Q: The target is Sigma-70 region 2 from Eubacteriales: MEDILSVPQTYTEYELEEITPIINKWLLTLSKKEQALFILRYWQGESVKSIAKQWNTSSNKLSGKLFRLRNNLKQALEKEGIFL

The starting binder is a nanobody, numbered sequentially along its chain: QVQLVESGGGLVQAEGSLRLSCLVSGDITFIGVLGWYRQAPGKQREFVARIAFSGSIKYADSVRGRFTISKDNSKKTLYLQMGSLQPEDTAVYYCRLLSLEIYWGQGTQVTVSS

Folding the sequences together gives this model.
Amino acid sequence: MEDILSVPQTYTEYELEEITPIINKWLLTLSKKEQALFILRYWQGESVKSIAKQWNTSSNKLSGKLFRLRNNLKQALEKEGIFL
Amino acid sequence: QVQLVESGGGLVQAEGSLRLSCLVSGDITFIGVLGWYRQAPGKQREFVARIAFSGSIKYADSVRGRFTISKDNSKKTLYLQMGSLQPEDTAVYYCRLLSLEIYWGQGTQVTVSS
């Protein structure tokens, strides 16, 4: 699960073109706050601690929400036949 | 809608340097793969470099070690720092975003004289 979104992960060009639209369609199903959290963490590369500081919340709360979001994304990818 | 506008092209002497910029505007709340492609006269458009949402960077073999791709999220700008330019780098350079769809910029001309 984390490998799909981890910074050191290397994707082939085929994989990037297949999964990128699916991830973005999945993002559209989330609340605006959840979208912002995911984008800050995985597109802009901010640490959970940095985001927690910006949002005046705990790292534990954000880590829990990110864990649930990653599981939800995994399910969305599996529905499309993508098992990572 | 998403729009990509390239700038920074021009005429430069061989062994020179140039920095291209691509401003990404519109609704950019999506994750994407940002990249540079180029097309020389009479040739097919070819891959130059890209930076993926994972942070992964890839370069074409012909530019590895000479070009550096980067982005500045606060300015919504993708960059291509080009060094050790040679006449064969002459081309129109295009910015590309893969997101929900594929978006292209209008291109910026780079001409390297000997």

Where do they meet?

A: On a mostly helical face of the target. The binder's CDR1 lies against target Asn24, Leu27, Leu28, Phe38 and Trp43, while CDR2 covers Leu5, Leu16, Ile19 and Ile23, and CDR3 runs from Glu17 to Lys25. Binder Arg50 and Arg96 form salt bridges with target Glu13 and Glu17, respectively. All structures and binding changes here are computed, not measured.

Q: Rate the mutant with binder Ala52 to Phe, Ser56 to Ile and Ser99 to Phe: is it predicted to help, hurt or be neutral?

A: It hurts, though its pose is uncertain. In CDR2, Ala52 rests on target Leu16 and Ser56 grazes Val7 and Gln9; in CDR3, Ser99 skims Thr20, Pro21 and Asn24. Larger side chains may crowd these spots, but no single replacement can be blamed.

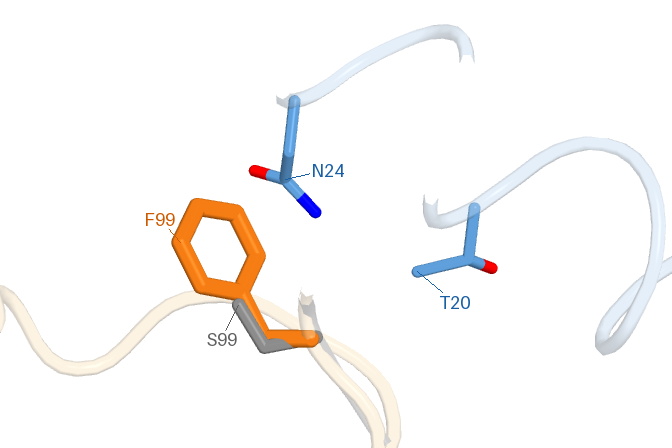
Ser99 to Phe, overlaid on the earlier pose near target Thr20 and Asn24, with the old side chain gray, the new one orange and the target blue. The close-ups each come from a single predicted structure, whose polar contacts are dashed; the text follows the consensus of the predictions, so the two can differ.

Q: Is the mutant with Phe30 to Gln, Arg96 to Tyr and Leu100 to Trp predicted to bind more strongly?

A: No, it appears weaker, with no reliable placement. Phe30 in CDR1 lies on target Asn24 and Leu28, and Leu100 in CDR3 on Asn24 and Lys25. Tyrosine cannot reproduce Arg96's salt bridge to target Glu17, one possible cost among several.

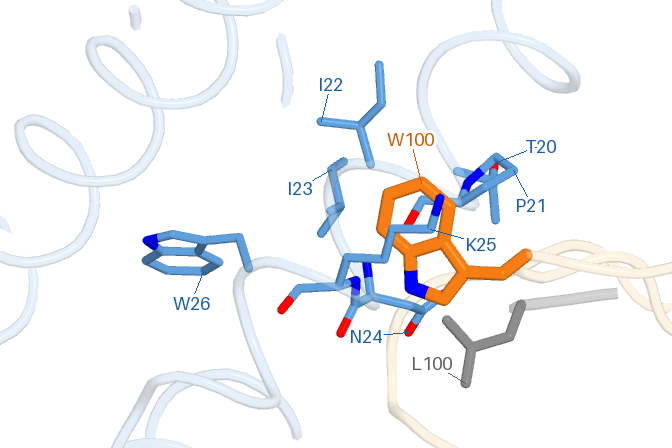
Leu100 to Trp, overlaid on the earlier pose near target Asn24 and Lys25.

Q: Will Leu98 to Gln let the binder engage the target more strongly?

A: No, less strongly in the prediction, and the pose is doubtful. Leu98, in CDR3, sits against target Glu17 and Thr20. A polar amide probably covers their carbon-rich portions less well.

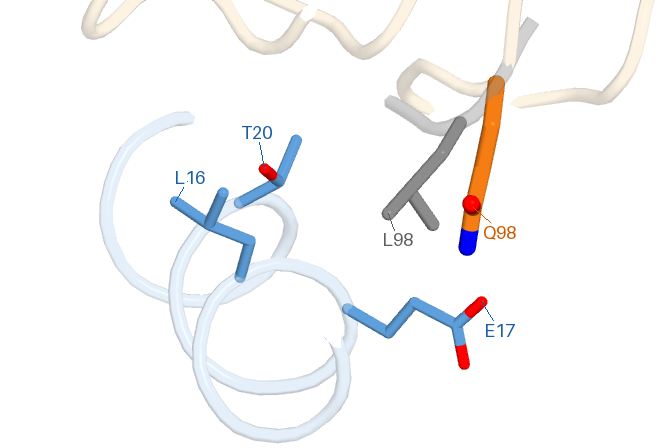
Leu98 to Gln, beside target Leu16, Glu17 and Thr20.

Q: Were the binder to carry Thr29 to Phe, Ile31 to Phe and Leu100 to Phe, how would it fare?

A: Likely worse than the best design so far, with its position unresolved. In CDR1, Thr29 only brushes target Ile39, but Ile31 nestles against Leu27, Phe38 and Trp43 and hydrogen-bonds through its backbone to Asn24. A ring might not fit there, or where Leu100 meets the target helix.

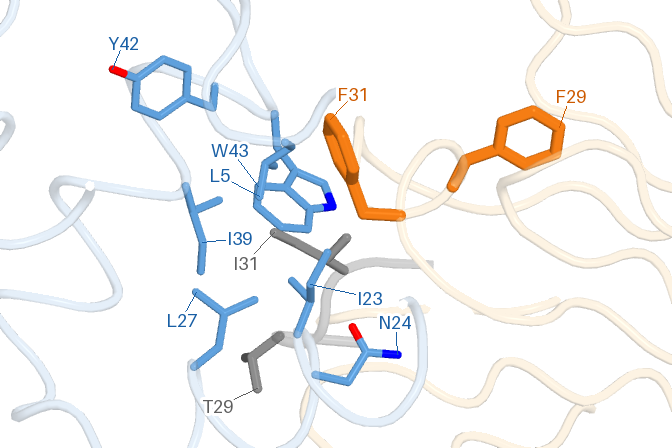
Ile31 to Phe and Thr29 to Phe, near target Leu27, Ile39 and Trp43.

Q: True or false: Ser99 to Asp would boost predicted affinity.

A: False; it goes down, and the pose is unreliable. Ser99 hardly reaches the target, so its contacts don't explain this. Adding negative charge near an acidic helix is one possible cause.

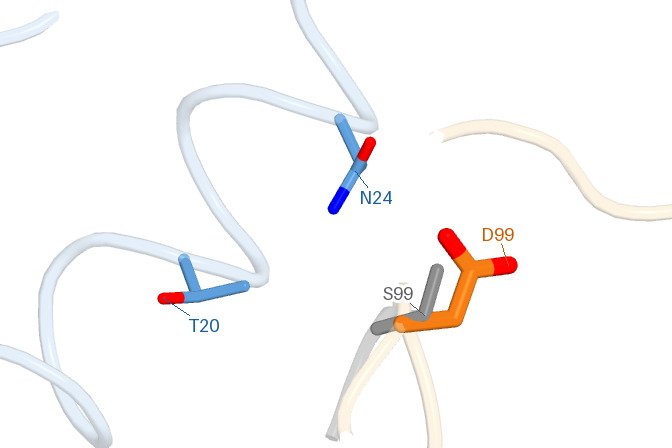
Ser99 to Asp, overlaid on the earlier pose near target Thr20 and Asn24.

Q: How do the predictions rate Phe30 to Tyr, Phe53 to Leu and Ser99 to Glu?

A: They hurt, and no trustworthy pose emerges. Phe53, in CDR2, spans target Leu5, Leu16, Ile19 and Ile23, which leucine may cover less fully. The new hydroxyl at 30 or the charge at 99 could also contribute.

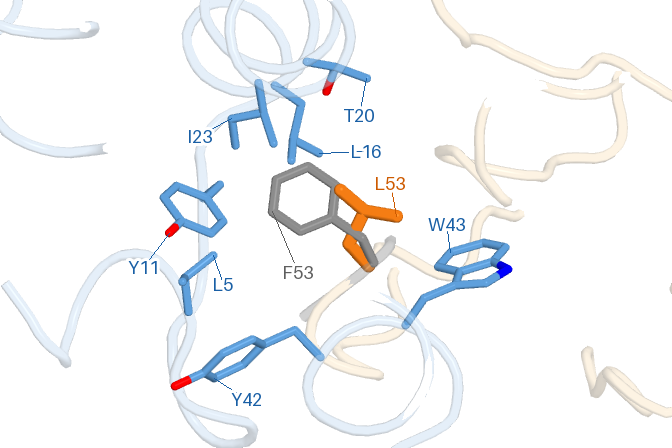
Phe53 to Leu, overlaid on the earlier pose near target Leu5, Leu16 and Ile23.

Q: Is the Gly55 to Phe mutant predicted to bind more strongly?

A: Yes, far more strongly. Gly55, in CDR2, has no lasting contact, whereas the phenylalanine lies against target Trp43, Gln44 and Gly45. Binder Lys71, in the framework, also gains contact with Trp43. The ring probably buries surface that glycine leaves open. This becomes the best design so far.

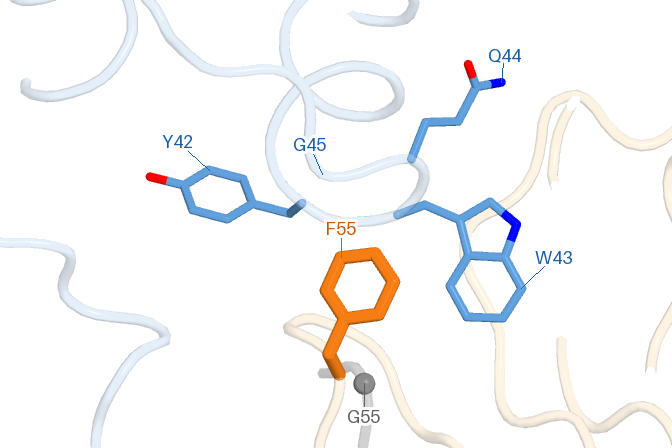
Gly55 to Phe, beside target Trp43, Gln44 and Gly45.

Q: With Phe55 in place, will Leu98 to Thr strengthen engagement?

A: No, predicted binding is much weaker. Leu98 now touches target Leu16, Glu17 and Thr20, but threonine keeps only Glu17, and binder Ile31 loses target Phe38. The shorter, more polar side chain seems unable to fill the space.

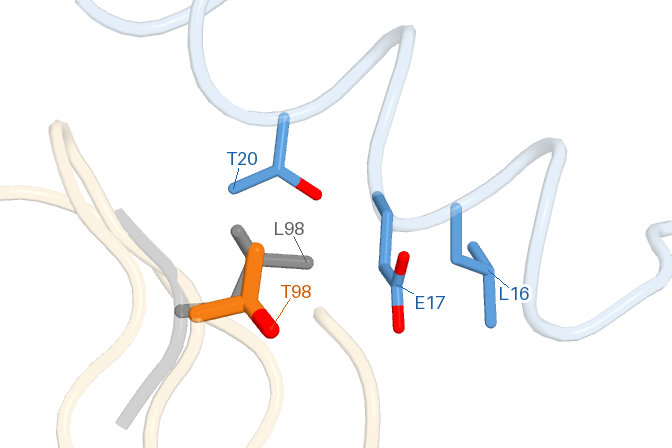
Leu98 to Thr, beside target Leu16, Glu17 and Thr20.

Q: How would the binder fare with Leu98 to His?

A: Likely far worse than the best design so far, and its placement is uncertain. Histidine has bulk, but its flat, polar ring presumably cannot reproduce leucine's hydrophobic fit against target Leu16 and Thr20.

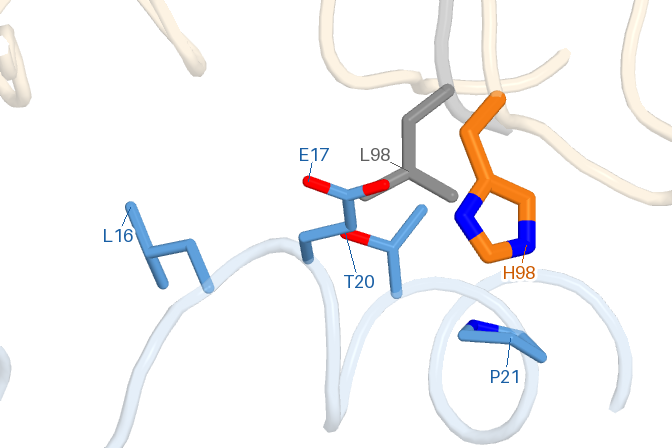
Leu98 to His, near target Leu16, Glu17 and Thr20.

Q: True or false: Leu98 to Asp, Ser99 to Leu and Ile102 to Glu would raise predicted affinity.

A: False; it falls sharply, with no dependable pose. Binder Leu98 and Ile102, both in CDR3, touch target Glu17, so acids there could repel it. The effect of Leu99 cannot be separated.

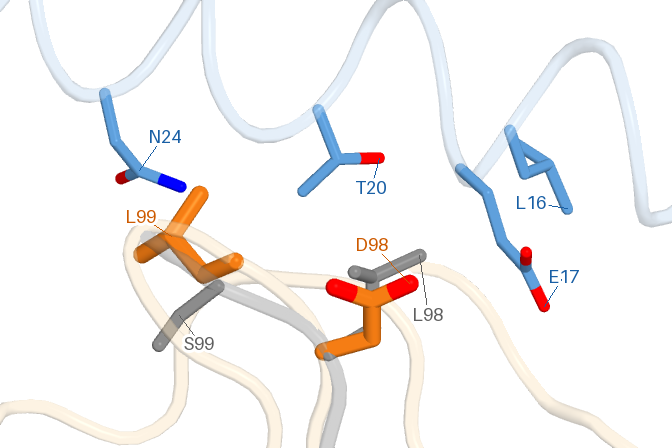
Leu98 to Asp and Ser99 to Leu, overlaid on the earlier pose near target Glu17, Thr20 and Asn24.

Q: Do Val33 to Thr, Ser56 to Leu and Leu98 to His help or hurt in the model?

A: They hurt badly, and the binder sits differently. In CDR1, Val33's contact with target Leu16 gives way to hydrogen bonds from Thr33 to Thr20. Position 56 moves from target Gln9 to Ile19, Leu77 and Leu84, and His98 hydrogen-bonds to Glu18 and Thr20. These new bonds apparently don't compensate for the original fit.

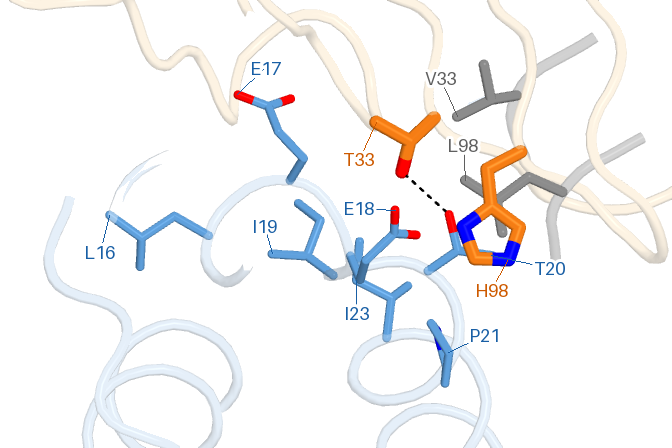
Leu98 to His and Val33 to Thr, near target Leu16, Glu18 and Thr20.

Q: Is the Ser56 to Gln mutant predicted to bind more strongly?

A: No, it appears weaker. Ser56 rests on target Gln9; glutamine hydrogen-bonds to that residue's backbone and touches Tyr11. However, binder Arg50 loses its packing against target Glu13, so the longer side chain may disturb a neighbouring interaction.

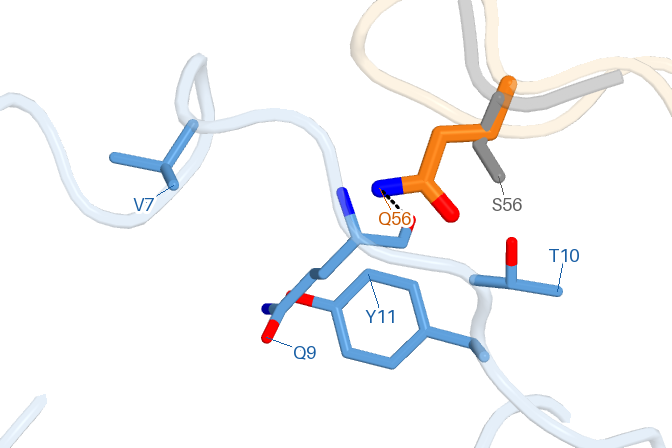
Ser56 to Gln, beside target Gln9 and Tyr11.

Q: Will Ser99 to Arg make the binder hold on more strongly?

A: No, about as strongly in the prediction, so it isn't kept. Like serine, arginine only skims target Thr20, Pro21 and Asn24, and it finds no charged partner. Binder Phe47 loses contact with target Glu13, at no evident cost.

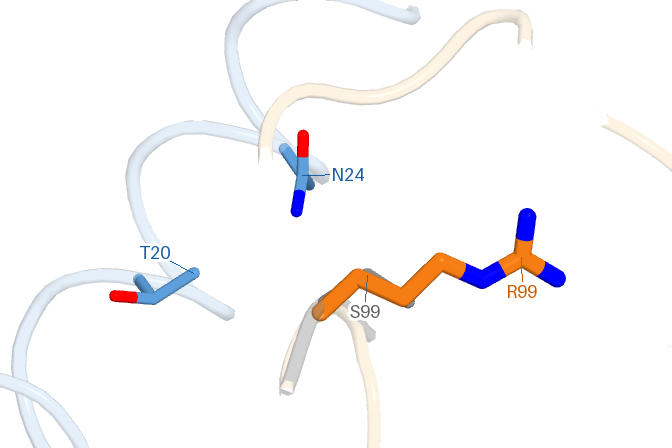
Ser99 to Arg, near target Thr20 and Asn24.

Q: Were the binder to carry Ser56 to Asn, Ser99 to Thr and Leu100 to Met, how would it compare?

A: Likely better than the best design so far, and all three carry forward. Asn56 trades target Gln9 for Val7, hydrogen-bonding to its backbone, while Thr99 stays peripheral. Met100 keeps target Asn24 and Lys25 and adds Pro21, perhaps because its flexible chain follows the helix. Binder Phe53 gains target Val7 and Thr20, although Ile31 loses Phe38. The credit belongs to the set.

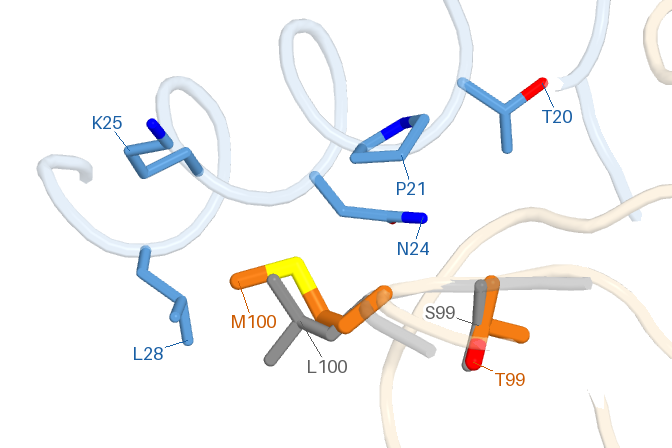
Leu100 to Met and Ser99 to Thr, near target Pro21, Asn24 and Lys25.

Q: True or false: Phe30 to Trp, Leu34 to Ile and Ile57 to Pro would boost predicted affinity.

A: True, it goes up, and this becomes the best design so far. Position 30 leaves target Asn24 and Leu28 for Trp43, which Ile34 in CDR1 touches just as leucine does. Position 57 makes no lasting contact either way, though proline might stiffen CDR2. Binder Ile31 regains target Phe38, Ser54 reaches Tyr42, Phe53 loses Val7, and Phe55 exchanges Gln44 and Gly45 for Leu5. Closer packing around the target's aromatics may explain the gain, but no replacement is isolated.

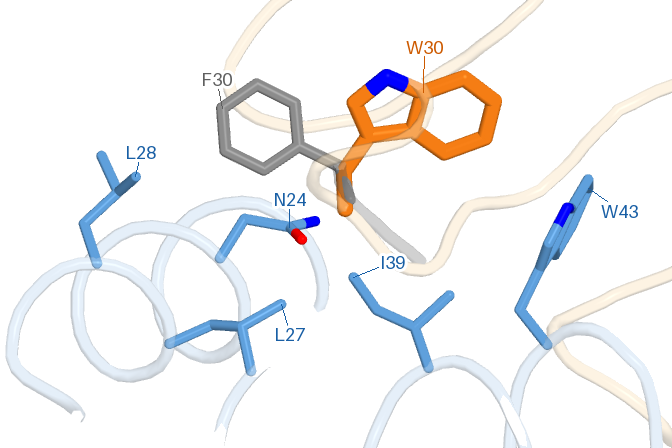
Phe30 to Trp, near target Asn24, Leu28 and Trp43.

Q: What is the predicted rating for Phe53 to Ile?

A: It hurts greatly. Phenylalanine bridges target Leu5, Leu16, Thr20 and Ile23, while isoleucine touches only Tyr42. Binder Arg50 also loses its hydrogen bond to the target's Tyr11 backbone, and Ser54 loses Tyr42. Being hydrophobic is apparently not enough here; the ring's breadth seems to matter.

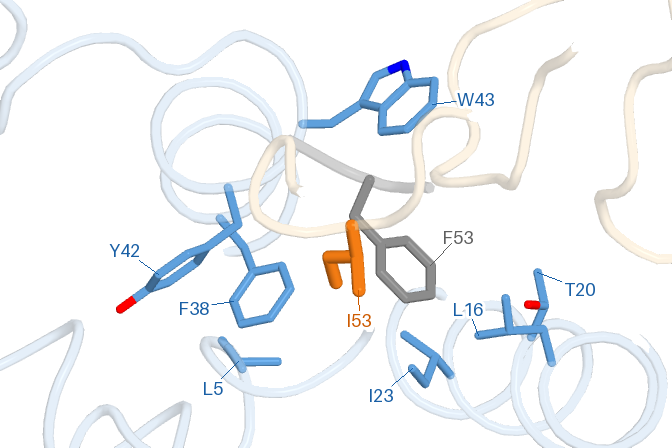
Phe53 to Ile, near target Leu5, Leu16, Ile23 and Tyr42.

Q: Is the mutant with Phe53 to Val, Arg96 to Tyr and Met100 to Glu predicted to bind more strongly?

A: No, it appears far weaker, and the pose is in doubt. It gives up the ring at 53 and the salt bridge to target Glu17, and puts a charge where Met100 lies on target Asn24, Lys25 and Leu28. Any of these could be costly.

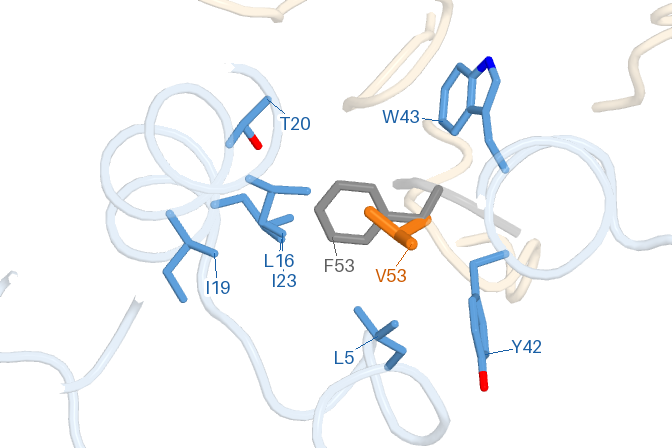
Phe53 to Val, near target Leu5, Leu16 and Ile23.

Q: Will Trp30 to Phe, Leu98 to Ser and Met100 to Leu strengthen engagement?

A: No, predicted binding is much weaker. Phe30 returns from target Trp43 to Asn24 and Leu28, and Leu100 trades target Leu28 for Pro21. Ser98 only grazes the target's Glu17 and Thr20, where leucine sits firmly. Binder Arg50 loses its bond to target Tyr11, and Phe53 loses Thr20. Serine is a plausible culprit, given the other results at 98, but the reversions may contribute.

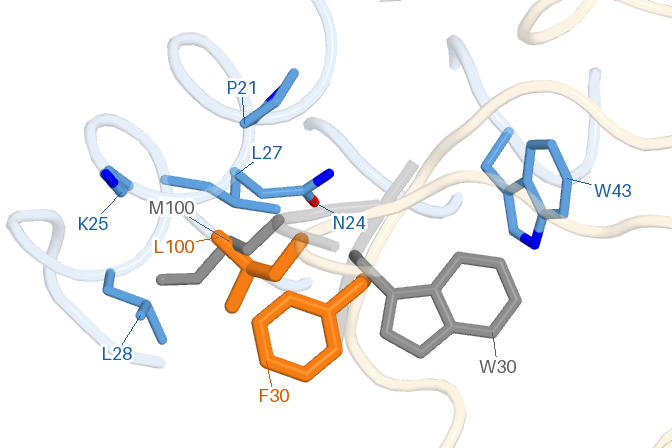
Met100 to Leu and Trp30 to Phe, near target Asn24, Leu28 and Trp43.

Q: Which design is best overall?

A: The one carrying Trp30, Ile34, Phe55, Asn56, Pro57, Thr99 and Met100. It has a confidently modelled interface and is predicted to bind far better than the start.

Its sequence is: QVQLVESGGGLVQAEGSLRLSCLVSGDITWIGVIGWYRQAPGKQREFVARIAFSFNPKYADSVRGRFTISKDNSKKTLYLQMGSLQPEDTAVYYCRLLTMEIYWGQGTQVTVSS

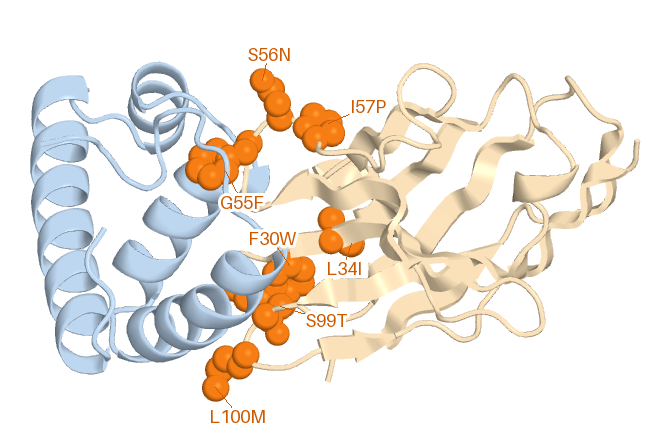
The whole final complex, with the target pale blue, the binder pale orange and side chains that differ from the start as orange spheres.

Q: What does this target want from a binder?

A: The predictions favor broad hydrophobic coverage with positive charges alongside. Binder Phe53 covers target Leu5, Leu16, Thr20 and Ile23, and Leu98 fits against Glu17 and Thr20. Phe55, the only replacement that helps in isolation, ends up on target Leu5 and Tyr11.

Binder Trp30, Ile31 and Ile34 gather around target Trp43, and Met100 lies along Asn24, Lys25 and Leu28, though their individual contributions are unresolved. Binder Arg50 and Lys58 pair with target Glu13, and Arg96 with Glu17.

The predictions disfavor polar residues at 98, smaller aliphatic ones at 53, glutamine at 56 and, more tentatively, acids in CDR3. They give little reason to trade a snug hydrophobic fit for extra hydrogen bonds.